# Designing a minibinder against an arabinose-binding domain protein

The target is a bacterial alpha-L-arabinofuranosidase B arabinose-binding domain-containing protein.

Target sequence: MSVRLSLFSNNFPDHFIIDRTSGVDIAKVENDLDRDNATFEWTGGLGFGETGQLLRATAPLGFCLRIATFDDFRIHSKFFTGIDDPDVADEVRADSTFALVRAEIDPNHFSFRSVRFPNRFIRHRDFKLFAERVNTPPELQSACFRFNPPLADQ

Starting binder: MKVSLALYNLETDELTNISSDLYLVEQLKKALEYGEKEGISKRNILFVNNKEDVKELVEEQKKYRKSWYR

A model of the two together, with the target as the first chain:
């Protein structure tokens, strides 16, 4: 089961999760390309604590949002439908699998906990997304997101 | 505790509850289907969890949503 959506930041509520060339960021949405790049498909399971992936829902298709451990746990989009090496495919699947959870600091918001690194959450830092430990109130707030109807047309 | 997702229509100030019996993904899907069926523009759809959430969000969201959609 899947749903198309966009995601905005709790503490920067005019900033959406957006896929960019150098990695995944939060940013204001200013044009149709931004709307496309800020629209994802959540493939997760049926309830809180269930796991899934965030996939691009617009061209280019076949990309998942994943933790890039080689890039300081930065969130990147990664083409995954054409991976031939099963060890690489398994690693990408593990790096891109998140549990959708209620944010502890504010139950009106949601967070994405890494399944591979269960003490790390998707959060923004300097307007870039990372999978990091969140302990202080500012860190916890940076991991809080809200669902929005998909920004892309269609 | 069950999560209750609701659709708030920023144009009409109407709140439509989605069944709390559904899992979150199903609730989101039903809310989007409801909005499409009712002809509610996406720029006027705000997803909220409860009435207190509406109070905190509506004024803030009206400031920002103008540029999000065509």
């Amino acid at each position: 089961m899947s749903v198309r959506l966009s995601l905005f930041s709790n503490n920067f509520p005019d900033h959406f999760i957006i896929d960019r060339t150098s990695g995944v960021d939060i940013a204001k949405v200013e044009n149709d390309l931004d709307r496309d790049n800020a629209t994802f498909e959540w493939t997760g399971g049926l309830g809180f604590g269930e796991t899934g992936q965030l996939l691009r829902a617009t061209a280019p298709l076949g990309f998942c949002l994943r933790i890039a451990t080689f890039d300081d746990f930065r969130i990147h989009s990664k083409f995954f439908t054409g991976i031939d090496d099963p060890d690489v495919a398994d690693e990408v699947r593990a790096d891109s699998t998140f549990a959708l959870v209620r944010a502890e600091i504010d139950p009106n918001h949601f967070s994405f906990r890494s399944v591979r690194f269960p003490n790390r959450f998707i959060r923004h830092r300097d307007f870039k997304l990372f999978a990091e430990r969140v302990n202080t109130p500012p860190e916890l707030q940076s991991a809080c997101f809200r669902f929005n109807p998909p920004l892309a047309d269609q | 505790m069950k999560v209750s997702l609701a659709l708030y229509n920023l144009e009409t100030d109407e709140l439509t509850n989605i069944s709390s019996d559904l899992y979150l993904v199903e609730q989101l899907k039903k809310a989007l289907e409801y909005g499409e069926k009712e002809g509610i523009s996406k720029r006027n759809i705000l997803f909220v969890n409860n009435k207190e959430d509406v109070k905190e969000l509506v004024e803030e969201q009206k400031k920002y949503r103008k540029s999000w959609y065509r």

All structures and outcomes described here are computed predictions, not experimental measurements.

## Val25→Phe + Glu26→Met + Arg65→Tyr + Arg70→Met

Binder Val25 and Glu26 touch target Met1, while binder Arg65 hydrogen-bonds to target Asn148 and Arg70 forms salt bridges with target Asp32 and Asp153. Replacing all four loosens the predicted grip. No reliable pose emerges, but losing both arginines' polar interactions may contribute.

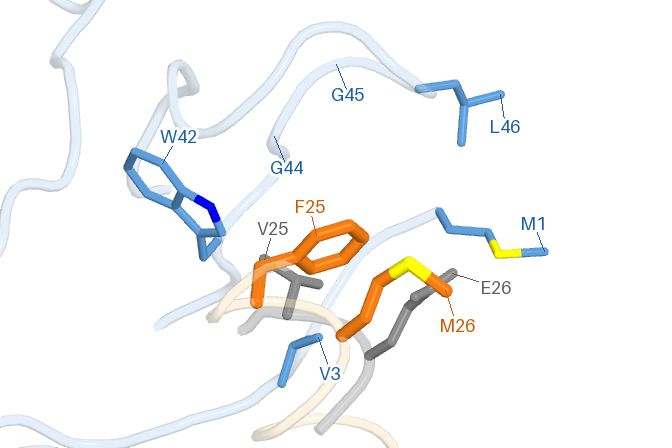
Val25→Phe + Glu26→Met, with old side chains gray, new ones orange, and target residues, including Met1, Val3 and Leu46, blue. Throughout, dashed lines are the polar contacts of just the one model drawn; the discussion ignores those that don't recur across predictions.

## Leu24→Tyr + Lys29→Leu + Tyr64→Asn

Binder Leu24 nestles among target Phe48, Leu100, Phe110 and Phe147. Lys29 grazes target Ser2 and Val3, and Tyr64 meets target Asp14. The mutant is predicted to underperform the running best, still the starting design. Its placement is uncertain, though tyrosine's hydroxyl may suit this hydrophobic pocket poorly.

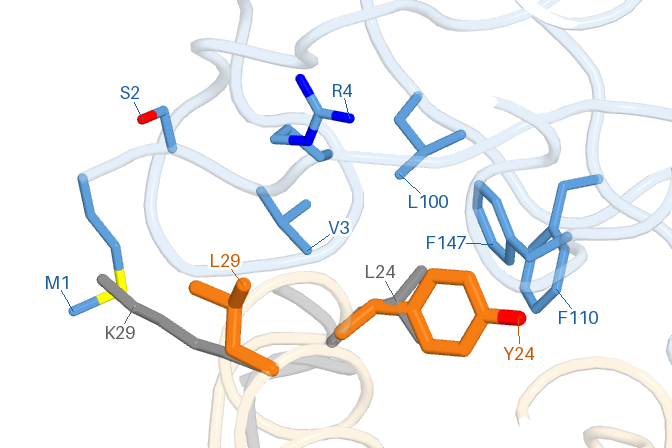
Leu24→Tyr + Lys29→Leu overlaid on the earlier pose, near target Val3, Phe110 and Phe147.

## Tyr23→Ala + Leu24→Ala + Leu28→Met + Phe47→Met

Binder Tyr23 lies against target Leu46 and Gly47, while Leu24, Leu28 and Phe47 all touch target Phe147. Swapping in these replacements is expected to leave a weaker binder. The new contacts are unknown, but the small alanines probably cover less nonpolar surface.

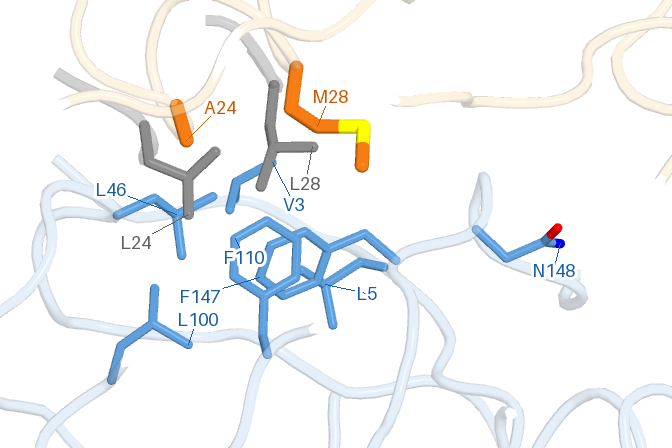
Leu24→Ala + Leu28→Met near target Val3, Leu100 and Phe147.

## Glu26→Gln + Asp53→Trp + Glu60→Met + Tyr64→Phe

Binder Asp53 pairs with target Arg146, Glu26 touches target Met1 and Leu46, and Glu60 and Tyr64 meet target Pro13 and Asp14, respectively. Together the replacements greatly weaken predicted binding. Without a dependable pose, exchanging a salt bridge for a bulky ring is only a suspected cause.

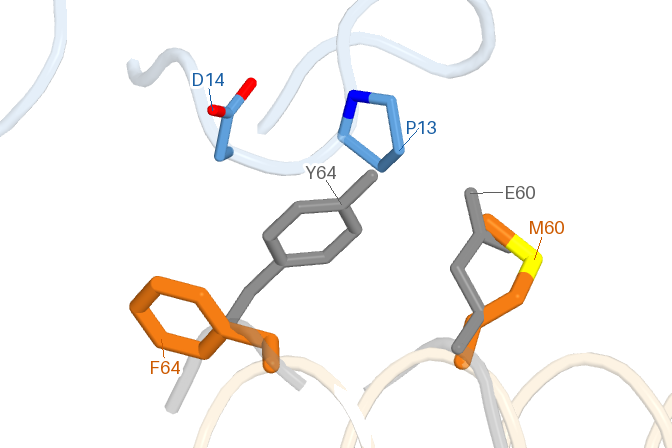
Tyr64→Phe + Glu60→Met overlaid on the earlier pose, beside target Pro13 and Asp14.

## Glu60→Gln + Arg65→Thr + Arg70→Phe

Binder Glu60 touches target Pro13, and the two arginines make polar contacts with target Asn148, Asp32 and Asp153. By prediction, this mutant may well bind less tightly than the running best. Its geometry is unresolved, but threonine may be too short to keep the hydrogen bond, and phenylalanine cannot form salt bridges.

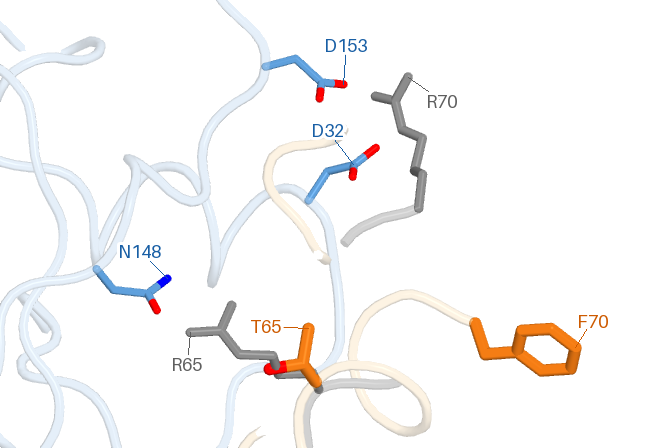
Arg70→Phe + Arg65→Thr overlaid on the earlier pose, near target Asp32, Asn148 and Asp153.

## Lys42→His + Ile45→Met + Phe47→Ile

All three binder residues gather around target Pro149, and Lys42 also hydrogen-bonds to the target backbone at Pro150 and Ala152. Altering them loosens the modelled grip considerably. No trustworthy pose results. Histidine may lack lysine's reach, and the other replacements may fit the proline less snugly.

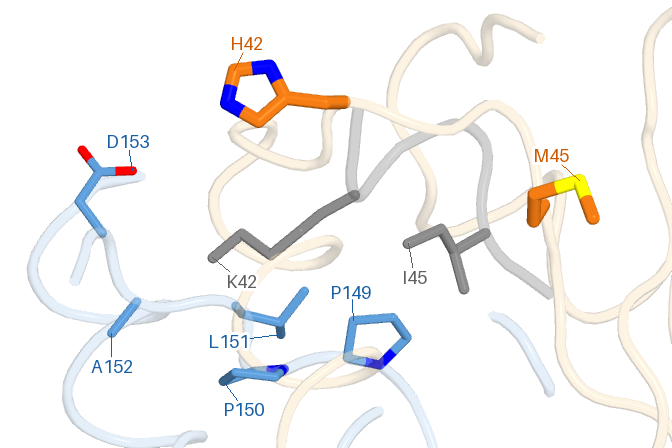
Lys42→His + Ile45→Met overlaid on the earlier pose, along target Pro149 to Asp153.

## Tyr23→His + Leu24→Ile + Ile45→Asn + Leu57→Glu

Binder Tyr23 covers target Leu46, Leu24 occupies the hydrophobic pocket, and Ile45 and Leu57 rest on target Pro149 and Arg146, respectively. The mutant is predicted to fall far short of the running best. It cannot be placed reliably, but adding polar groups at packing positions plausibly hurts.

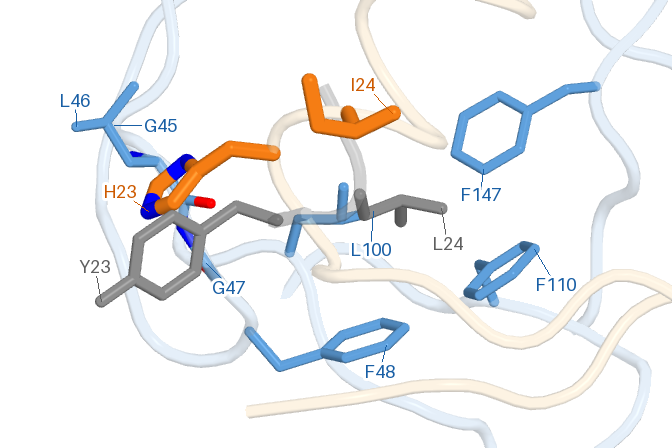
Leu24→Ile + Tyr23→His overlaid on the earlier pose, near target Leu46, Phe48 and Phe147.

## Leu24→Gln + Phe47→Ser + Leu57→Phe

Binder Leu24 sits in the pocket, Phe47 spans target Phe147 to Pro149, and Leu57 touches target Arg146. These replacements are expected to leave a much weaker binder. The pose is uncertain, though glutamine and serine likely sacrifice hydrophobic contact around target Phe147.

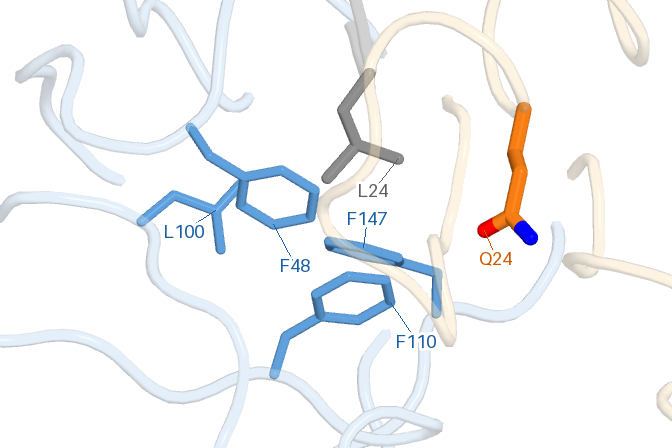
Leu24→Gln overlaid on the earlier pose, among target Phe48, Leu100, Phe110 and Phe147.

## Ile18→Met + Leu24→Phe + Val25→Ile + Glu36→Lys

Binder Leu24 occupies the pocket and Val25 touches target Met1 and Val3, whereas Ile18 and Glu36 make no lasting target contact. The replacements greatly improve predicted binding, and all four enter the running best.

Binder Phe24 contacts the pocket's three phenylalanines, and Ile25 now lies against target Trp42 and Leu46. Both form backbone-to-backbone hydrogen bonds with target Leu46, and the backbone of binder Met1 gains a bond to target Arg102. Binder Met18 and Lys36 stay off the interface. Better seating of the first helix probably explains the gain, although no replacement is tested alone.

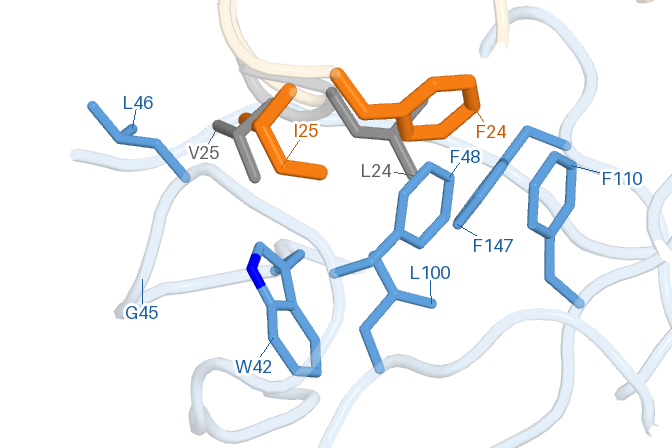
Leu24→Phe + Val25→Ile near target Trp42, Leu46, Phe48 and Phe147.

## Leu28→Gln + Lys42→Leu + Phe47→Leu + Asp53→Leu

Binder Leu28 touches target Val3 and Phe147, Lys42 and Phe47 flank target Pro149, and Asp53 pairs with target Arg146. The prediction is that this mutant binds far less tightly than the running best. Its contacts are unresolved, but leucines cannot supply lysine's hydrogen bonds or aspartate's charge, which may matter.

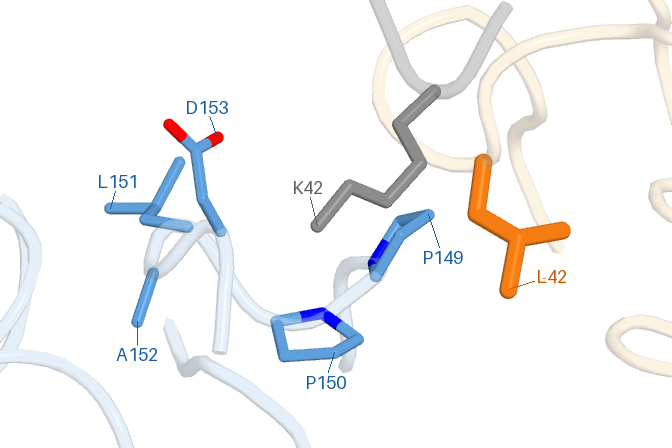
Lys42→Leu overlaid on the earlier pose, beside target Pro149, Pro150 and Ala152.

## Phe24→Met + Ile25→Val + Leu28→His + Leu57→Lys

Binder Phe24, Ile25 and Leu28 cover the nonpolar patch around target Trp42, Phe48 and Phe147, while Leu57 touches target Arg146. With these replacements the predicted grip loosens sharply. No clear pose is available; poorer packing and a positive charge near the target arginine are both plausible causes.

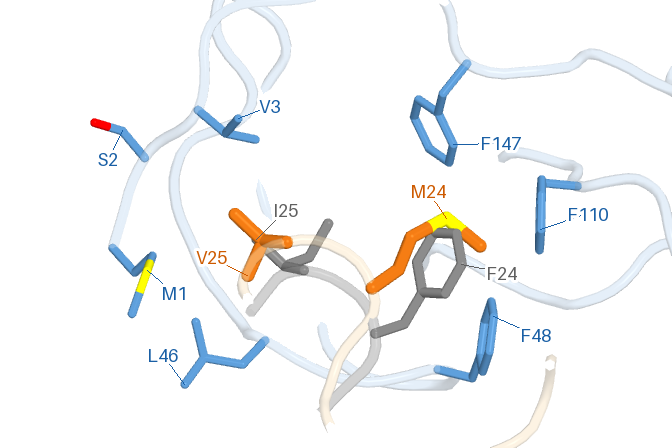
Phe24→Met + Ile25→Val overlaid on the earlier pose, near target Leu46, Phe48 and Phe147.

## Phe24→Trp + Ile25→Val + Asp53→Gln

Binder Phe24 fills the pocket, Ile25 meets target Trp42 and Leu46, and Asp53 pairs with target Arg146. The mutant is predicted to underperform the running best by a wide margin.

Binder Trp24 reaches target Trp42 and Leu100 but leaves Phe110, while Val25 returns toward target Met1 and Val3. Both keep their backbone bonds to target Leu46. Binder Gln53 loses the salt bridge, and Asn49 loses its hydrogen bond to target Asn108. Either the rearranged packing or these polar losses could be responsible.

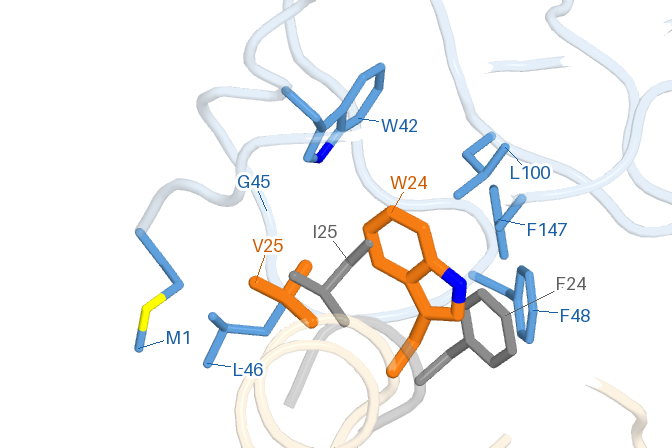
Phe24→Trp + Ile25→Val near target Met1, Trp42, Leu46 and Phe48.

## Tyr23→Val + Val48→Arg + Asp53→Gln + Tyr64→Glu

Binder Tyr23 touches target Leu46 and Gly47, and Tyr64 touches target Pro13 and Asp14. Binder Val48 brushes target Arg146, the partner of Asp53. Swapping in all four is expected to leave a far weaker binder. The arrangement is uncertain, but like charges may now meet at target Arg146 and Asp14.

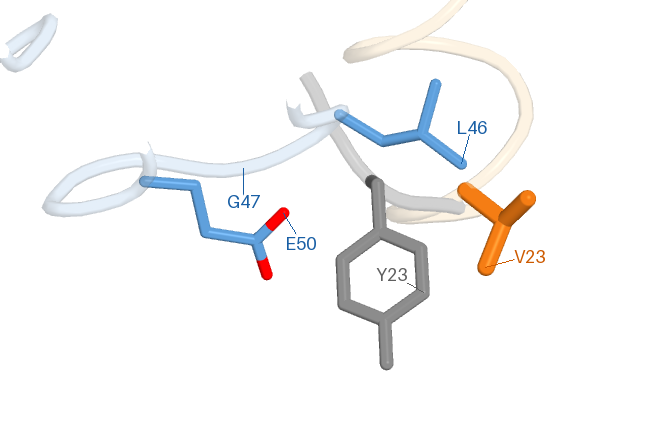
Tyr23→Val overlaid on the earlier pose, beside target Leu46, Gly47 and Glu50.

## Phe47→Ile + Gln61→Leu + Arg65→His

Binder Phe47 rests on target Asn148 and Pro149, Gln61 skims target Phe8 and Pro13, and Arg65 hydrogen-bonds to target Asn148. The replacements greatly weaken predicted binding.

The binder adopts a different pose, with Ile47 grazing target Arg113 and Val115, and Leu61 and His65 against target Phe121. This suggests that the original contacts around target Asn148 help position it.

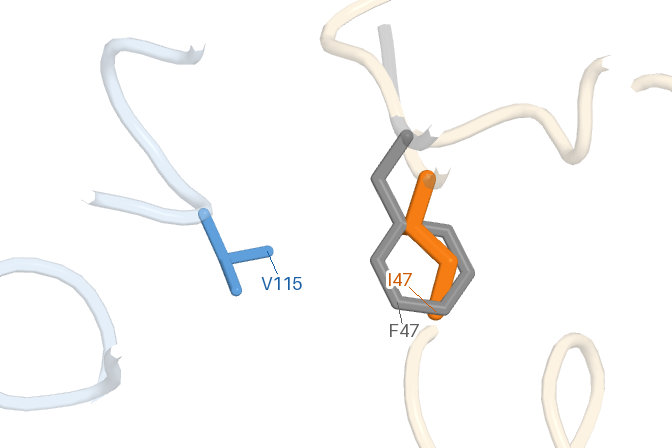
Phe47→Ile near target Val115, with the old binder overlaid on the new pose.

## Tyr23→Glu + Phe24→Leu + Glu38→Lys

Binder Tyr23 touches target Leu46 and Gly47, Phe24 occupies the pocket, and Glu38 has no persistent target contact. By prediction, this mutant may well bind more tightly than the running best, and all three replacements are carried forward.

Binder Glu23 keeps tyrosine's partners, Leu24 retains its backbone bond and contacts with target Phe48 and Phe147, and Lys38 stays off the interface. Elsewhere, binder Glu52 gains a salt bridge to target Arg146, and Leu57 and Gln61 engage target Pro13, while hydrogen bonds to target Asn108 disappear. The local contacts do not explain the gain, though these distant adjustments might.

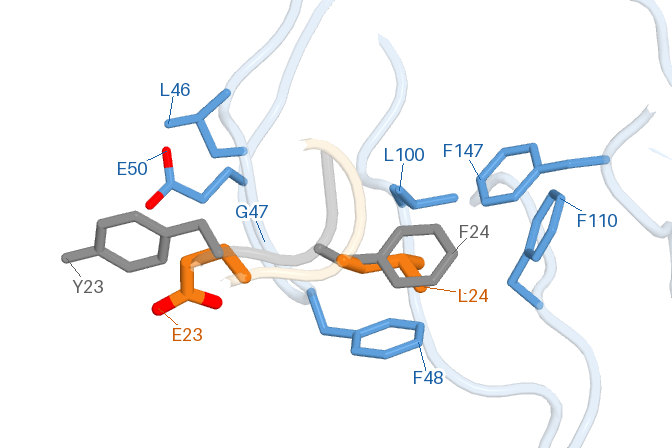
Phe24→Leu + Tyr23→Glu near target Leu46, Gly47, Phe48 and Phe147.

## Ile25→Glu + Val48→Phe + Arg70→Lys

Binder Ile25 now contacts target Trp42, Leu46, Leu100 and Phe147. Val48 lightly touches target Arg146, and Arg70 sits near the like-charged target Arg35. Altering all three greatly loosens the predicted grip.

The pose shifts. Binder Glu25 touches only target Leu46, Glu23 loses its contacts, and Leu24 loses its backbone bond. Binder Phe48 and Lys70 make little or no contact. The cost of burying a carboxylate in the nonpolar patch is the likeliest explanation.

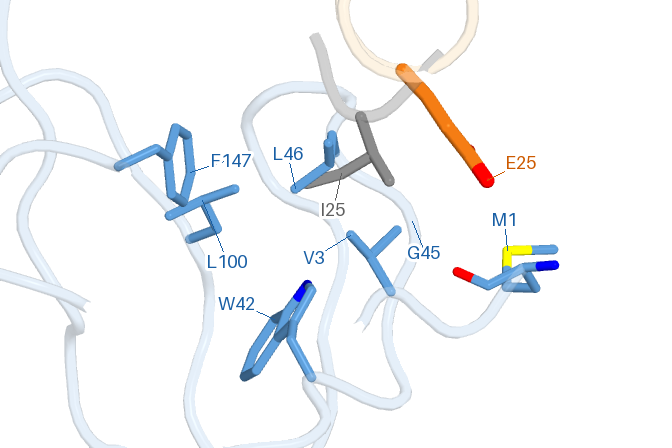
Ile25→Glu near target Trp42, Leu46, Leu100 and Phe147.

## What the predictions favor

The best design carries Ile18→Met + Tyr23→Glu + Val25→Ile + Glu36→Lys + Glu38→Lys. It is predicted to bind far better than the start, with a confidently modelled interface.

Final binder: MKVSLALYNLETDELTNMSSDLELIEQLKKALEYGKKKGISKRNILFVNNKEDVKELVEEQKKYRKSWYR

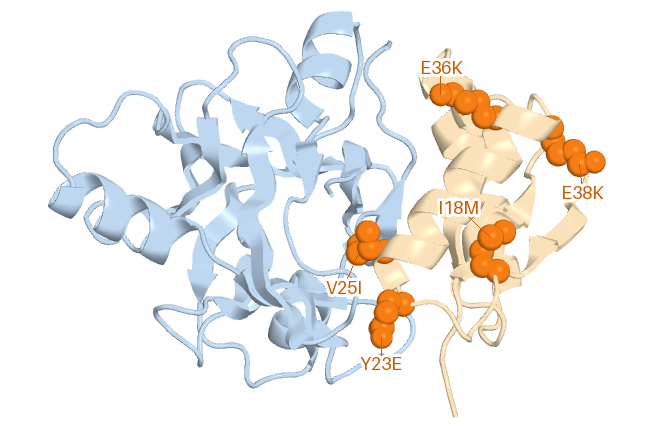
The final complex, with the target pale blue, the binder pale orange, and side chains that differ from the start as orange spheres.

The predictions favor hydrophobic side chains on the binder's first helix: leucine or phenylalanine at 24, isoleucine at 25 and leucine at 28. These cover the patch around target Trp42, Phe48 and Phe147, supported by backbone hydrogen bonds to target Leu46. Neighboring binder position 23 accepts glutamate.

They also favor keeping binder Lys42, Ile45 and Phe47 around target Pro149, and Arg65 bonded to target Asn148. Target Arg146 is best matched by an acidic binder residue at 52 or 53, with leucine at 57.

Because replacements always come in groups, each preference remains an inference. The predictions argue against small or polar side chains at binder positions 24, 25 and 28, shorter hydrogen-bond donors at 42 and 65, loss of the aromatic ring at 47, and positive charge facing target Arg146.